# Antibody Fv variants against an addiction module antidote protein

The target is an addiction module antidote protein from Gammaproteobacteria.

Target sequence: MTIRNVRHTHTEMLKDLNVAAEYLNEALEGDDPAVVLMALRNIAEAQEDGISGLAERASLGRESMYKMLSSSGNPKLSSFVKLMHGLGLKIQVQPDAAHASR

Starting Fv, with the heavy chain (HC) and light chain (LC) each numbered sequentially: VH: QVQLVQSGAEVKKPGSSVKVSCKASGGTLDNYAVSWVRQAPGQGLEYLGYIDPDYDIIRYNQKFKGRVTITADKSTSTAYMELSSLRSEDTAVYYCARHPLFSPFAFYDYYWGQGTMVTVSS VL: DVVMTQSPLSLPVTLGQPASISCRSSQSLVRSSGNSPLYWFQQRPGQSPRRLIYKASNRDSGVPDRFSGSGSGTDFTLKISRVEAEDVGVYYCMQNKNQRWTFGQGTKLEIK

Here is the predicted structure of the unmutated complex.
């Protein structure tokens, strides 16, 4: 069993898919697309094969990936799904139990 | 080890603006957000907004809509908060805090500046 | 906005006795991961706030083990098992569910 010291970079921690999933799910809960795209970019940058390798795995262009993941990006749903697949992440939905007076 | 050093106290007239700086000494803003919080005399803490300098993501408390501007300069590890159209109710100590934006990283330390007193009086 | 409500707002305590501070949120703070984005801060007289507890129950580095946090959903508690003189100050709960902080009103702890 390996116990890691607290000095790991943000990027190193995001290489763990369980951490990446928790991180992305938290961003999604905030209901702020720019924050979600920032989270995705940080996960993408943490990939062992870099953003170029991820773009290839997801069948997306490299420049296009950087642009769509910027704070002002607005990726197509198809691009988002491809990115999730390339990252090895699964999309699931649940009822929002905190759903109140709207 | 990391120290957030804020600019000095200011006395301002109503209708003017104030710009408070917050420098991260002995550290970096990389992978961190800087939040701004104020505390009127004898009162509690009130959130103003944050910046994530890596991605230029800036979000404000809507209460201050149009009056608060938050910026950062990564090259100097310094964040800024400007509050315009000052009123007497804006008299407060203004704090900056450097922190991770997301809970998987909340285990990393939160650092607070020493506070900057802004007094708004005629 | 998520409203955070603390009680009591004033808490006189005898040295060496326990203290308990309640914090209630207007919305559930539960995430699918099971963690709660609920934090406790201490502000000693004349000082900046200091984080004591993160994610409802995790003590920050350097915080004495007499401090403990508990709770989930909408109800959270900060306990001090034996109050010491240096514990005087104001205690705030804070939520960060959607990257937008809101604070409780604060609880002023005093030695009586």
């Amino acid at each position: 069993m390996t116990i890691r010291n607290v000095r790991h970079t943000h990027t190193e921690m995001l290489k763990d898919l369980n951490v990446a999933a928790e991180y992305l799910n938290e961003a999604l809960e905030g209901d702020d697309p720019a924050v979600v795209l920032m989270a995705l970019r940080n996960i993408a940058e943490a990939q062992e094969d870099g953003i170029s390798g991820l773009a290839e795995r997801a069948s997306l262009g490299r420049e296009s990936m950087y642009k769509m993941l910027s704070s002002s990006g607005n990726p197509k749903l198809s691009s988002f799904v491809k990115l999730m697949h390339g990252l090895g992440l699964k999309i699931q939905v649940q009822p929002d139990a905190a759903h109140a007076s709207r | 080890q990391v120290q957030l050093v804020q600019s000095g106290a200011e006395v301002k007239k109503p209708g003017s603006s104030v710009k408070v700086s917050c420098k991260a000494s002995g550290g970096t803003l990389d992978n961190y957000a800087v939040s701004w919080v104020r505390q009127a005399p004898g009162q509690g803490l009130e959130y103003l907004g944050y910046i994530d300098p890596d991605y230029d993501i800036i979000r404000y408390n809507q209460k201050f809509k149009g009056r608060v501007t938050i910026t950062a300069d990564k090259s100097t590890s310094t964040a800024y908060m400007e509050l315009s159209s000052l009123r007497s109710e804006d008299t407060a100590v203004y704090y900056c805090a450097r922190h991770p934006l997301f809970s998987p990283f909340a285990f990393y330390d939160y650092y607070w500046g020493q506070g900057t007193m802004v007094t708004v009086s005629s | 906005d998520v409203v955070m409500t603390q009680s009591p707002l004033s808490l006189p305590v005898t040295l060496g006795q326990p203290a308990s501070i309640s914090c209630r949120s207007s919305q559930s703070l539960v995430r699918s991961s099971g963690n709660s984005p609920l934090y406790w801060f201490q502000q000693r007289p004349g000082q900046s706030p200091r984080r004591l507890i993160y994610k409802a129950s995790n003590r920050d580095s350097g915080v004495p083990d007499r401090f403990s946090g508990s709770g989930s959903g909408t109800d959270f508690t900060l306990k001090i098992s034996r109050v010491e003189a240096e514990d005087v100050g104001v205690y705030y709960c804070m939520q960060n569910k959607n990257q937008r902080w809101t604070f409780g009103q604060g609880t002023k702890l005093e030695i009586k």

Every effect reported here is judged from a modelled complex, so structures and outcomes alike are predictions, not measurements.

1. The swap HC I57R, in CDR-H2, ranks about level with the starting design. HC Ile57 rests against Val35 and Met38, a hydrophobic patch on a target helix, whereas arginine keeps only the Val35 contact. The aliphatic stem of arginine may stand in for enough of the isoleucine to cover the loss. The starting design remains the current lead.

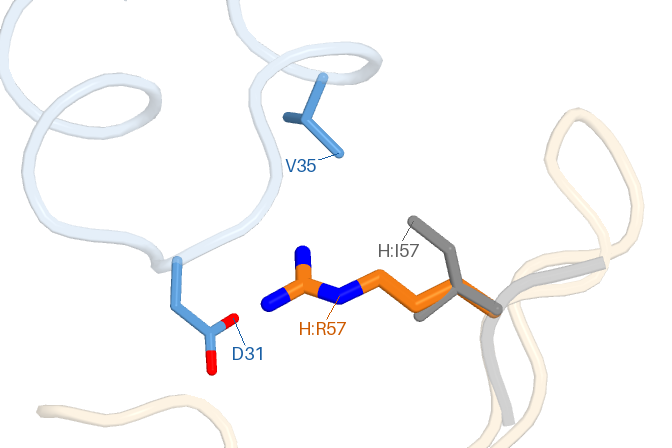
HC I57R near target Asp31 and Val35, with the old binder laid onto the new pose, the old side chain in gray, the new one in orange and target residues in blue. In every panel, a dashed line is a polar contact in that particular model; the description keeps to bonds found in a majority of the models.

2. LC Q99G, in CDR-L3, is predicted to be harmless but brings no gain. LC Gln99 only grazes target Glu26, Gly30 and Val35, and glycine has no lasting contact with the target. Since the whole side chain can go without a penalty, those light touches probably contribute little. The swap is not kept.

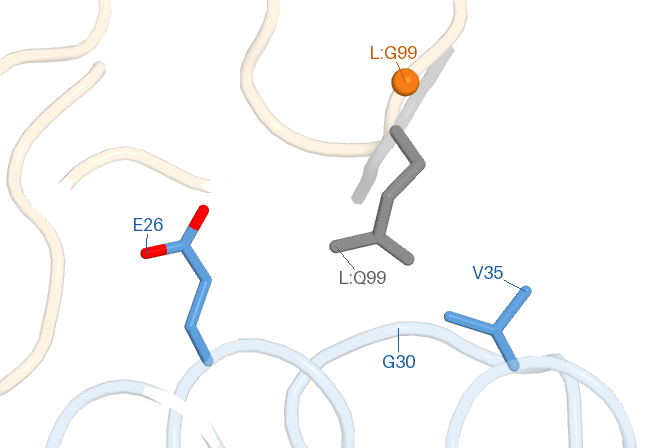
LC Q99G with target Glu26, Gly30 and Val35.

3. With HC Y50R, in CDR-H2, the design ranks higher and becomes the current lead. HC Tyr50 just reaches target Val35, and arginine lightly touches both Val35 and Asp32. Elsewhere, HC Ile57 gains contact with target Ala34, and LC Ser32 forms hydrogen bonds to target Glu29. A positive charge near an aspartate is chemically reasonable, but the direct contacts are too faint to explain the gain with any confidence.

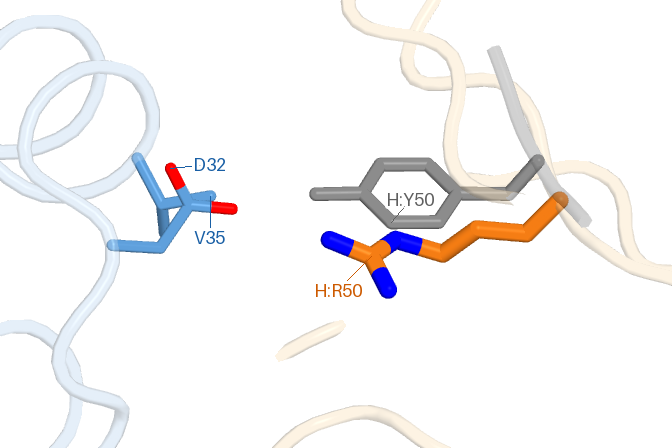
HC Y50R beside target Asp32 and Val35.

4. HC S103P, in CDR-H3, is expected to hurt and is dropped. HC Ser103 hydrogen-bonds to target Glu26 through both its backbone and its side chain, while proline merely lies against that residue. Proline has neither a backbone NH nor a hydroxyl to offer a carboxylate, which is the likely cause. The design also loses the contact between HC Asn31 and target His10, along with the bonds from LC Ser32 to target Glu29.

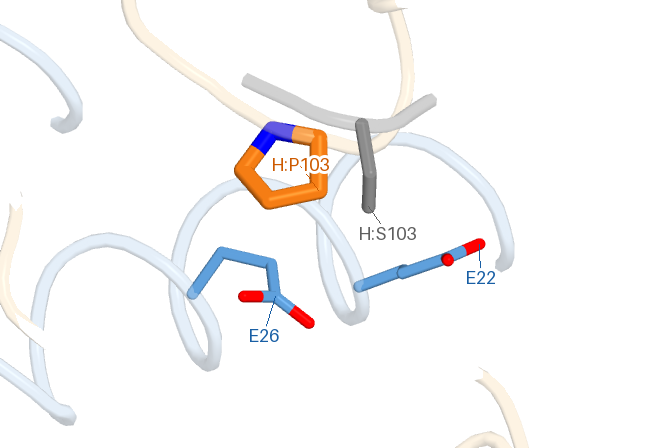
HC S103P with target Glu22 and Glu26.

5. At the same position, HC S103K ranks far lower than the current lead. Lysine might seem a natural partner for target Glu26, but this design cannot be placed reliably on the target, so there are no new contacts to interpret. Taken with the proline result, it suggests that the site needs a small hydrogen-bond donor in a precise position, which a long, charged side chain cannot replace. HC Ser103 stays.

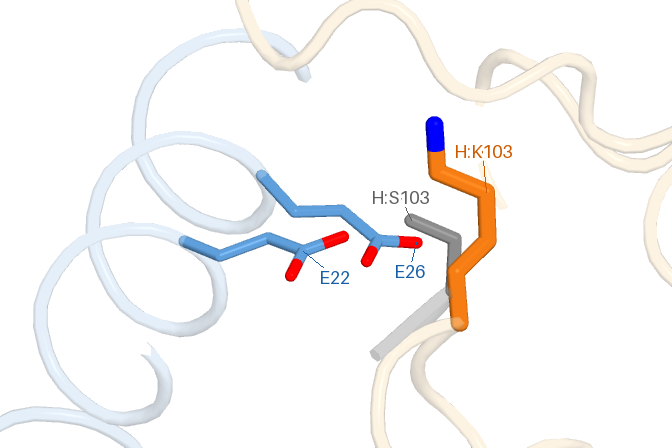
HC S103K with target Glu22 and Glu26.

6. HC F102Y, in CDR-H3, underperforms by a wide margin in silico. HC Phe102 sits among target Tyr23, Glu26, Ala27, Val35 and Met38. Tyrosine keeps the Tyr23, Glu26 and Ala27 contacts but loses Val35 and Met38, and HC Ile57 also parts from target Met38. The only chemical addition is a hydroxyl, so this largely nonpolar site probably lacks the room or the hydrogen-bond partner for it. The current lead is unchanged.

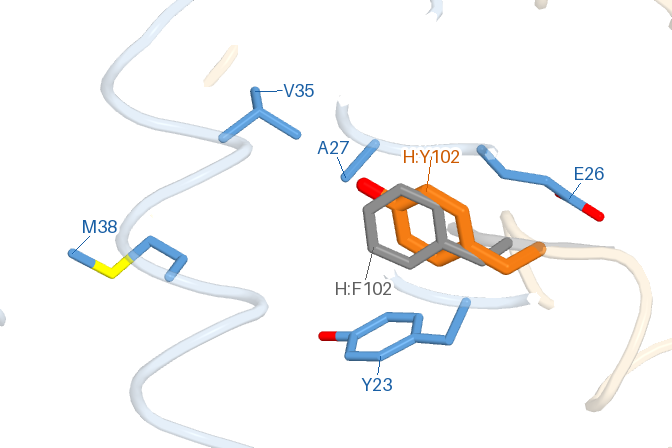
HC F102Y among target Tyr23, Glu26, Ala27, Val35 and Met38.

7. The swap HC F102K is predicted to be very harmful and is set aside. Of the target residues around the phenylalanine ring, lysine retains only Tyr23 and Met38. HC Ser103 loses its backbone hydrogen bond to target Glu26, and HC Ile57 comes off target Val35. HC Leu101 now meets target Met38 and HC Asn31 moves from target His10 to Arg7, without making up the difference. A flexible, charged chain appears to fill the site poorly and to unsettle its neighbours.

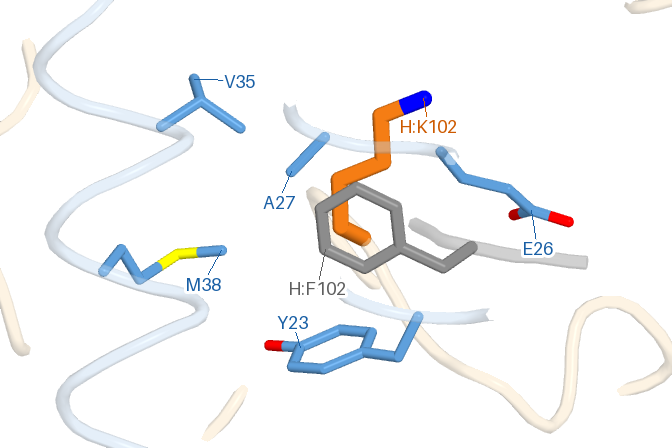
HC F102K among target Tyr23, Glu26, Ala27, Val35 and Met38.

8. HC F105G, also in CDR-H3, ranks far lower. HC Phe105 nestles against target His10, Met13, Leu14 and Tyr23, and glycine replaces all of this with a backbone hydrogen bond to target Glu22. The binder shifts on the target, picking up contacts that include a salt bridge from LC Lys55 to target Glu22. Meanwhile HC Phe102 loses target Met38, and the HC Ser103 side chain lets go of target Glu26. The ring likely anchors the loop, and the flexibility of glycine may add to the damage. HC Phe105 is retained.

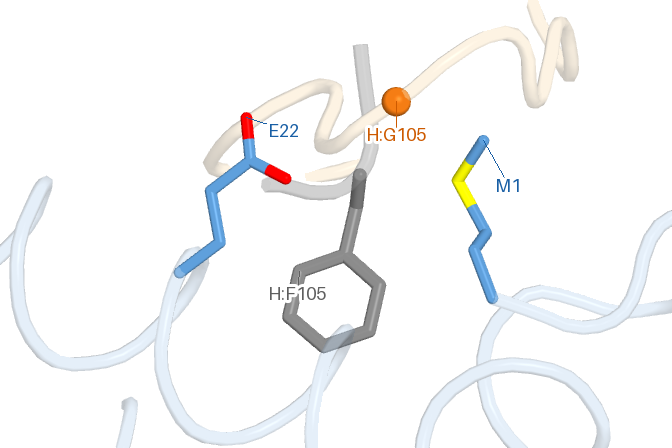
HC F105G with target Met1 and Glu22, the old binder laid onto the new pose.

9. HC R50W is expected neither to help nor to hurt. Where HC Arg50 brushes target Asp32 and Val35, tryptophan makes fuller contact with Val35. HC Asn31 reaches target Arg7 and LC Arg100 bonds to the backbone of target Gly30, while target Glu29 loses its packing with LC Arg31 and its hydrogen bonds with LC Ser32. These changes may cancel out, and a positive charge at HC position 50 does not seem essential. The current lead keeps the arginine.

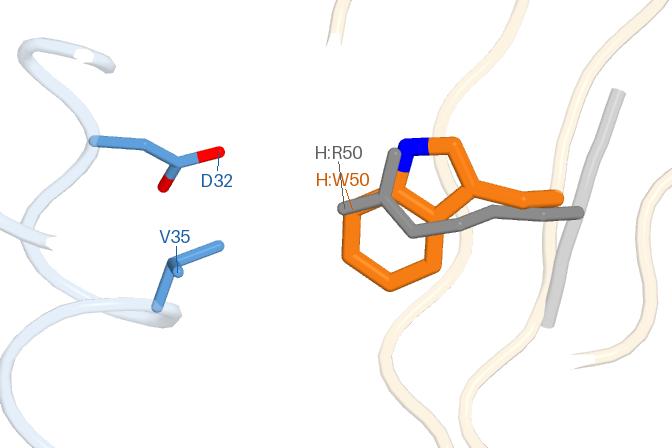
HC R50W beside target Asp32 and Val35.

10. HC P104L, in CDR-H3, outperforms the current lead in silico and is carried forward with HC Y50R. Like the proline, leucine lies against target Glu22 and Tyr23, but it adds a backbone hydrogen bond to target Glu26. Replacing proline frees a backbone NH, a plausible source of the gain. HC Tyr108 also meets target His10, LC Ser33 bonds to target Glu22, and LC Arg100 bonds to the backbone of target Gly30. Target Glu29 again loses its packing with LC Arg31 and its bonds with LC Ser32.

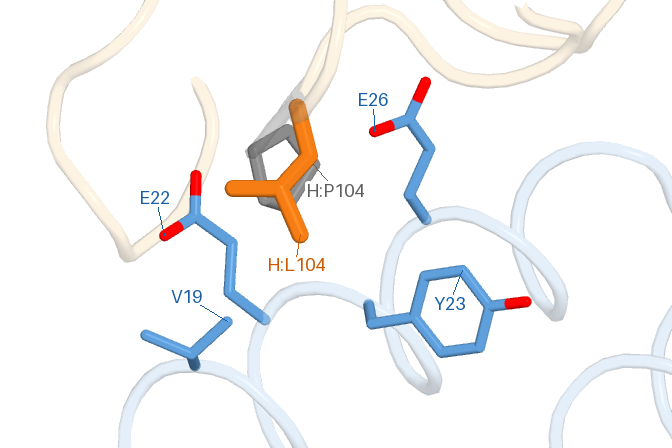
HC P104L with target Val19, Glu22, Tyr23 and Glu26.

11. The double swap HC F102H/F105N is expected to hurt badly. HC His102 holds on to target Tyr23 and Val35 but gives up Glu26, Ala27 and Met38. HC Asn105 only skims target Met13, where phenylalanine covered His10, Met13 and Tyr23. Between them, HC Leu104 loses its contact with target Glu22 and its bond to target Glu26. The cost cannot be divided between the swaps, though it fits the view that both sites prefer a large nonpolar ring. Neither is kept.

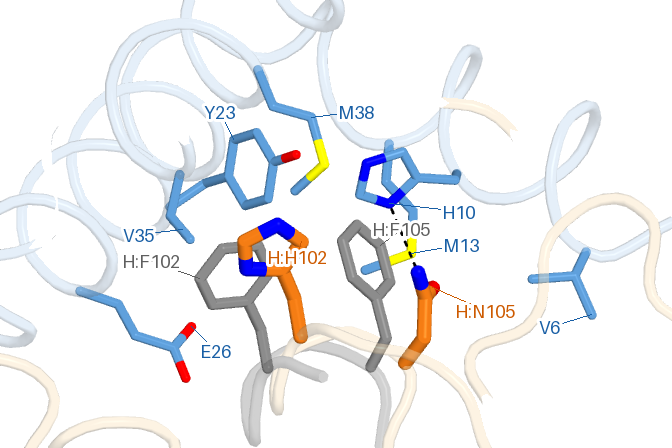
HC F102H/F105N with target Val6, His10, Met13, Tyr23, Glu26, Val35 and Met38.

12. HC D52Y/F107Y leaves the ranking much as it was. In CDR-H2, HC Asp52 hardly reaches target Met38, and tyrosine settles against it. In CDR-H3, HC Phe107 contacts target Met13, but tyrosine there finds no stable partner, and HC Tyr108 loses its packing against target Val6. A gain at one site could be offsetting a loss at the other, or both could be unimportant. The current lead stands.

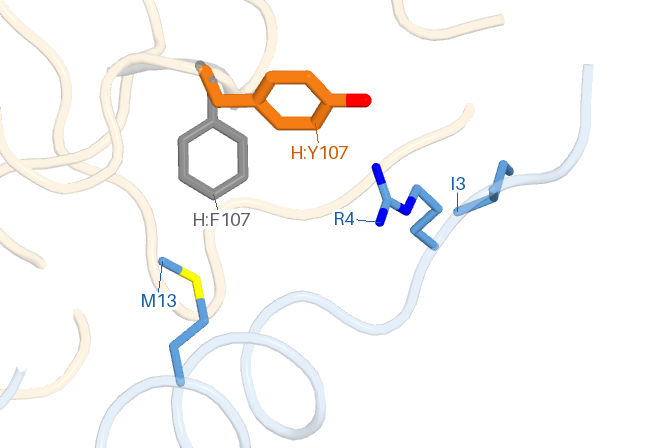
HC F107Y with target Ile3, Arg4 and Met13.

13. HC F107M/LC N98Q performs on a par with the current lead in silico. Methionine has only a faint version of the contact that HC Phe107 makes with target Met13. In CDR-L3, LC Asn98 leans on target Glu29, and the longer glutamine also bonds to that residue's backbone and reaches target Gly30. LC Arg31 gains a salt bridge to target Glu29, LC Arg100 loses its bond to target Gly30, and HC Tyr108 trades packing against target Val6 for Met13. The contacts seem to be redistributed without net benefit, and neither swap is adopted.

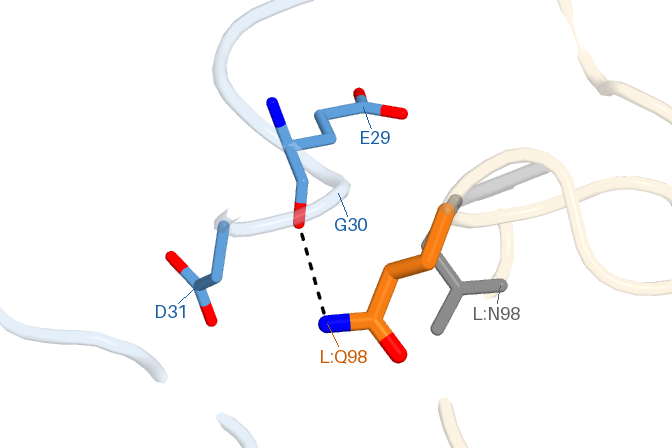
LC N98Q beside target Glu29, Gly30 and Asp31.

14. HC Y108V, in CDR-H3, is predicted to be harmless. HC Tyr108 lies against target Val6 and His10 and hydrogen-bonds to the Val6 backbone, while valine makes just a glancing contact with His10. Losing so much without a penalty suggests that this tyrosine's hold on the target's N-terminal region contributes little. With no gain either, the current lead keeps the tyrosine.

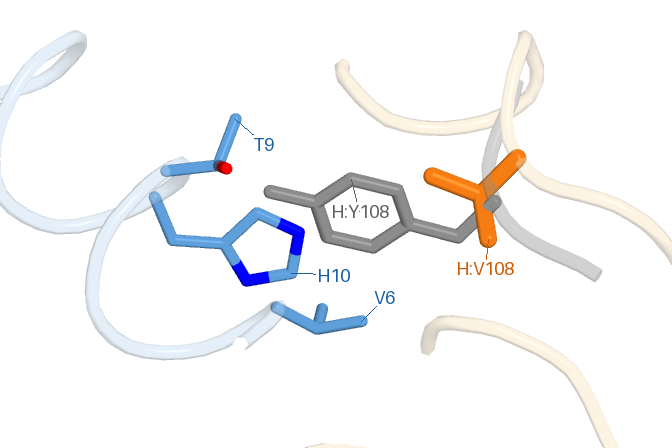
HC Y108V with target Val6, Thr9 and His10.

15. HC D52W/LC S32R ranks higher, and both swaps join the current lead. Tryptophan covers target Val35 and Met38, where HC Asp52 scarcely met Met38. In CDR-L1, LC Ser32 has no consistent contact, and arginine lightly touches target Asn25 and Gln92. Target Asp32 gains a salt bridge with HC Arg50 and packing with HC Arg59, and HC Leu104 reaches target Val19. The losses include the contacts of HC Phe102 with target Met38 and HC Tyr55 with target Arg41. A large ring in place of a carboxylate suits the hydrophobic patch, but neither swap is tested alone, so the predicted gain belongs to the pair.

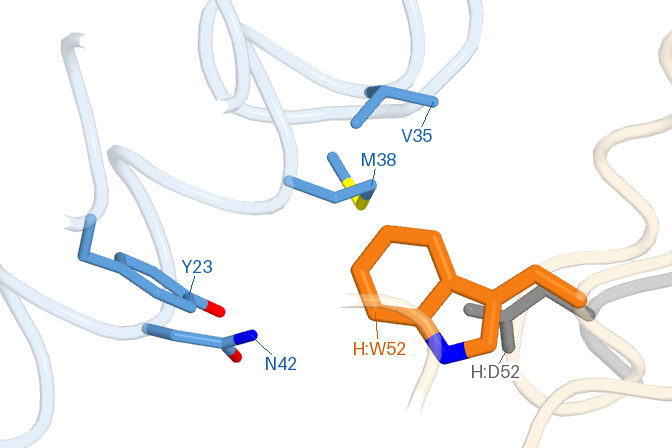
HC D52W with target Tyr23, Val35, Met38 and Asn42.

16. LC Q99L makes no appreciable difference to the ranking and is not carried forward. LC Gln99 sits at the fringe of target Glu26 and Val35, whereas leucine presses against Glu26 and Gly30. LC Ser33 gains packing against target Glu22, but HC Arg50 loses its salt bridge to target Asp32. As glycine is also neutral here, the position appears tolerant of very different side chains.

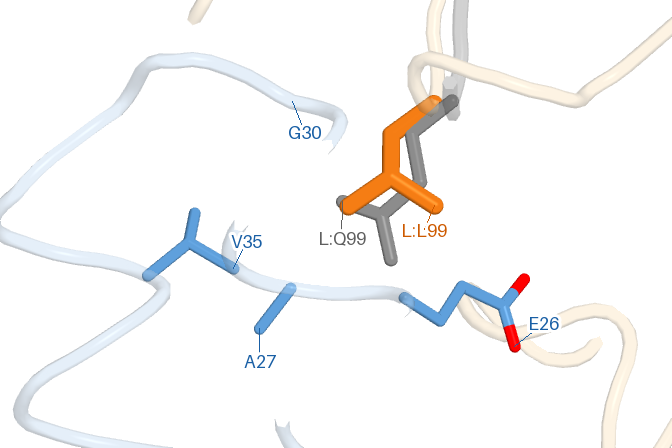
LC Q99L with target Glu26, Ala27, Gly30 and Val35.

The best design overall is design 15, which carries HC Y50R/D52W/P104L and LC S32R. It ranks far higher than the starting design, and its interface is predicted with confidence.

Final sequence: VH: QVQLVQSGAEVKKPGSSVKVSCKASGGTLDNYAVSWVRQAPGQGLEYLGRIWPDYDIIRYNQKFKGRVTITADKSTSTAYMELSSLRSEDTAVYYCARHPLFSLFAFYDYYWGQGTMVTVSS VL: DVVMTQSPLSLPVTLGQPASISCRSSQSLVRRSGNSPLYWFQQRPGQSPRRLIYKASNRDSGVPDRFSGSGSGTDFTLKISRVEAEDVGVYYCMQNKNQRWTFGQGTKLEIK

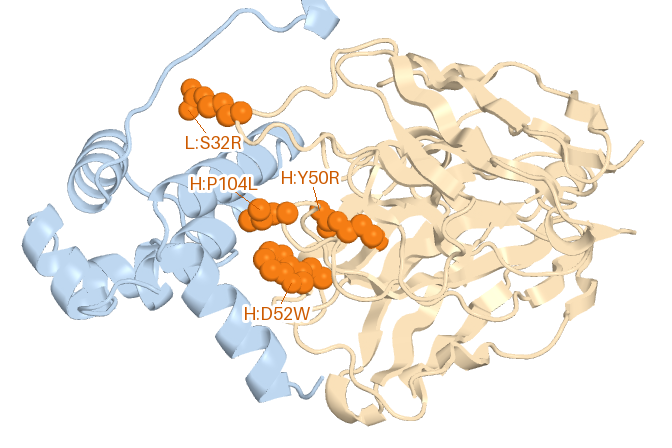
The whole final complex, with the target in pale blue, the binder in pale orange and the side chains that differ from the start as orange spheres.

Against this target, the predictions favor a binder built around HC positions 102 to 105 of CDR-H3. Phenylalanine is preferred at both ends, with HC Phe102 against target Tyr23, Glu26, Ala27 and Val35, and HC Phe105 against target His10, Met13 and Tyr23. Between the rings, the favored residues offer hydrogen bonds to target Glu26: a small serine at HC 103, and at HC 104 a leucine, which combines a free backbone NH with nonpolar packing.

Around that core, the predictions favor arginine at HC 50, near target Asp32, with tryptophan doing about as well. They also favor tryptophan at HC 52, over target Val35 and Met38, in combination with arginine at LC 32. The swaps tried at HC 57, 107 and 108 and at LC 98 and 99, some only in pairs, make little difference even when contacts come or go. The changes to avoid, all expected to weaken binding, lie in the core: a hydroxyl or a positive charge at HC 102, proline or lysine at HC 103, removal of the ring at HC 105, and smaller polar residues in place of both phenylalanines.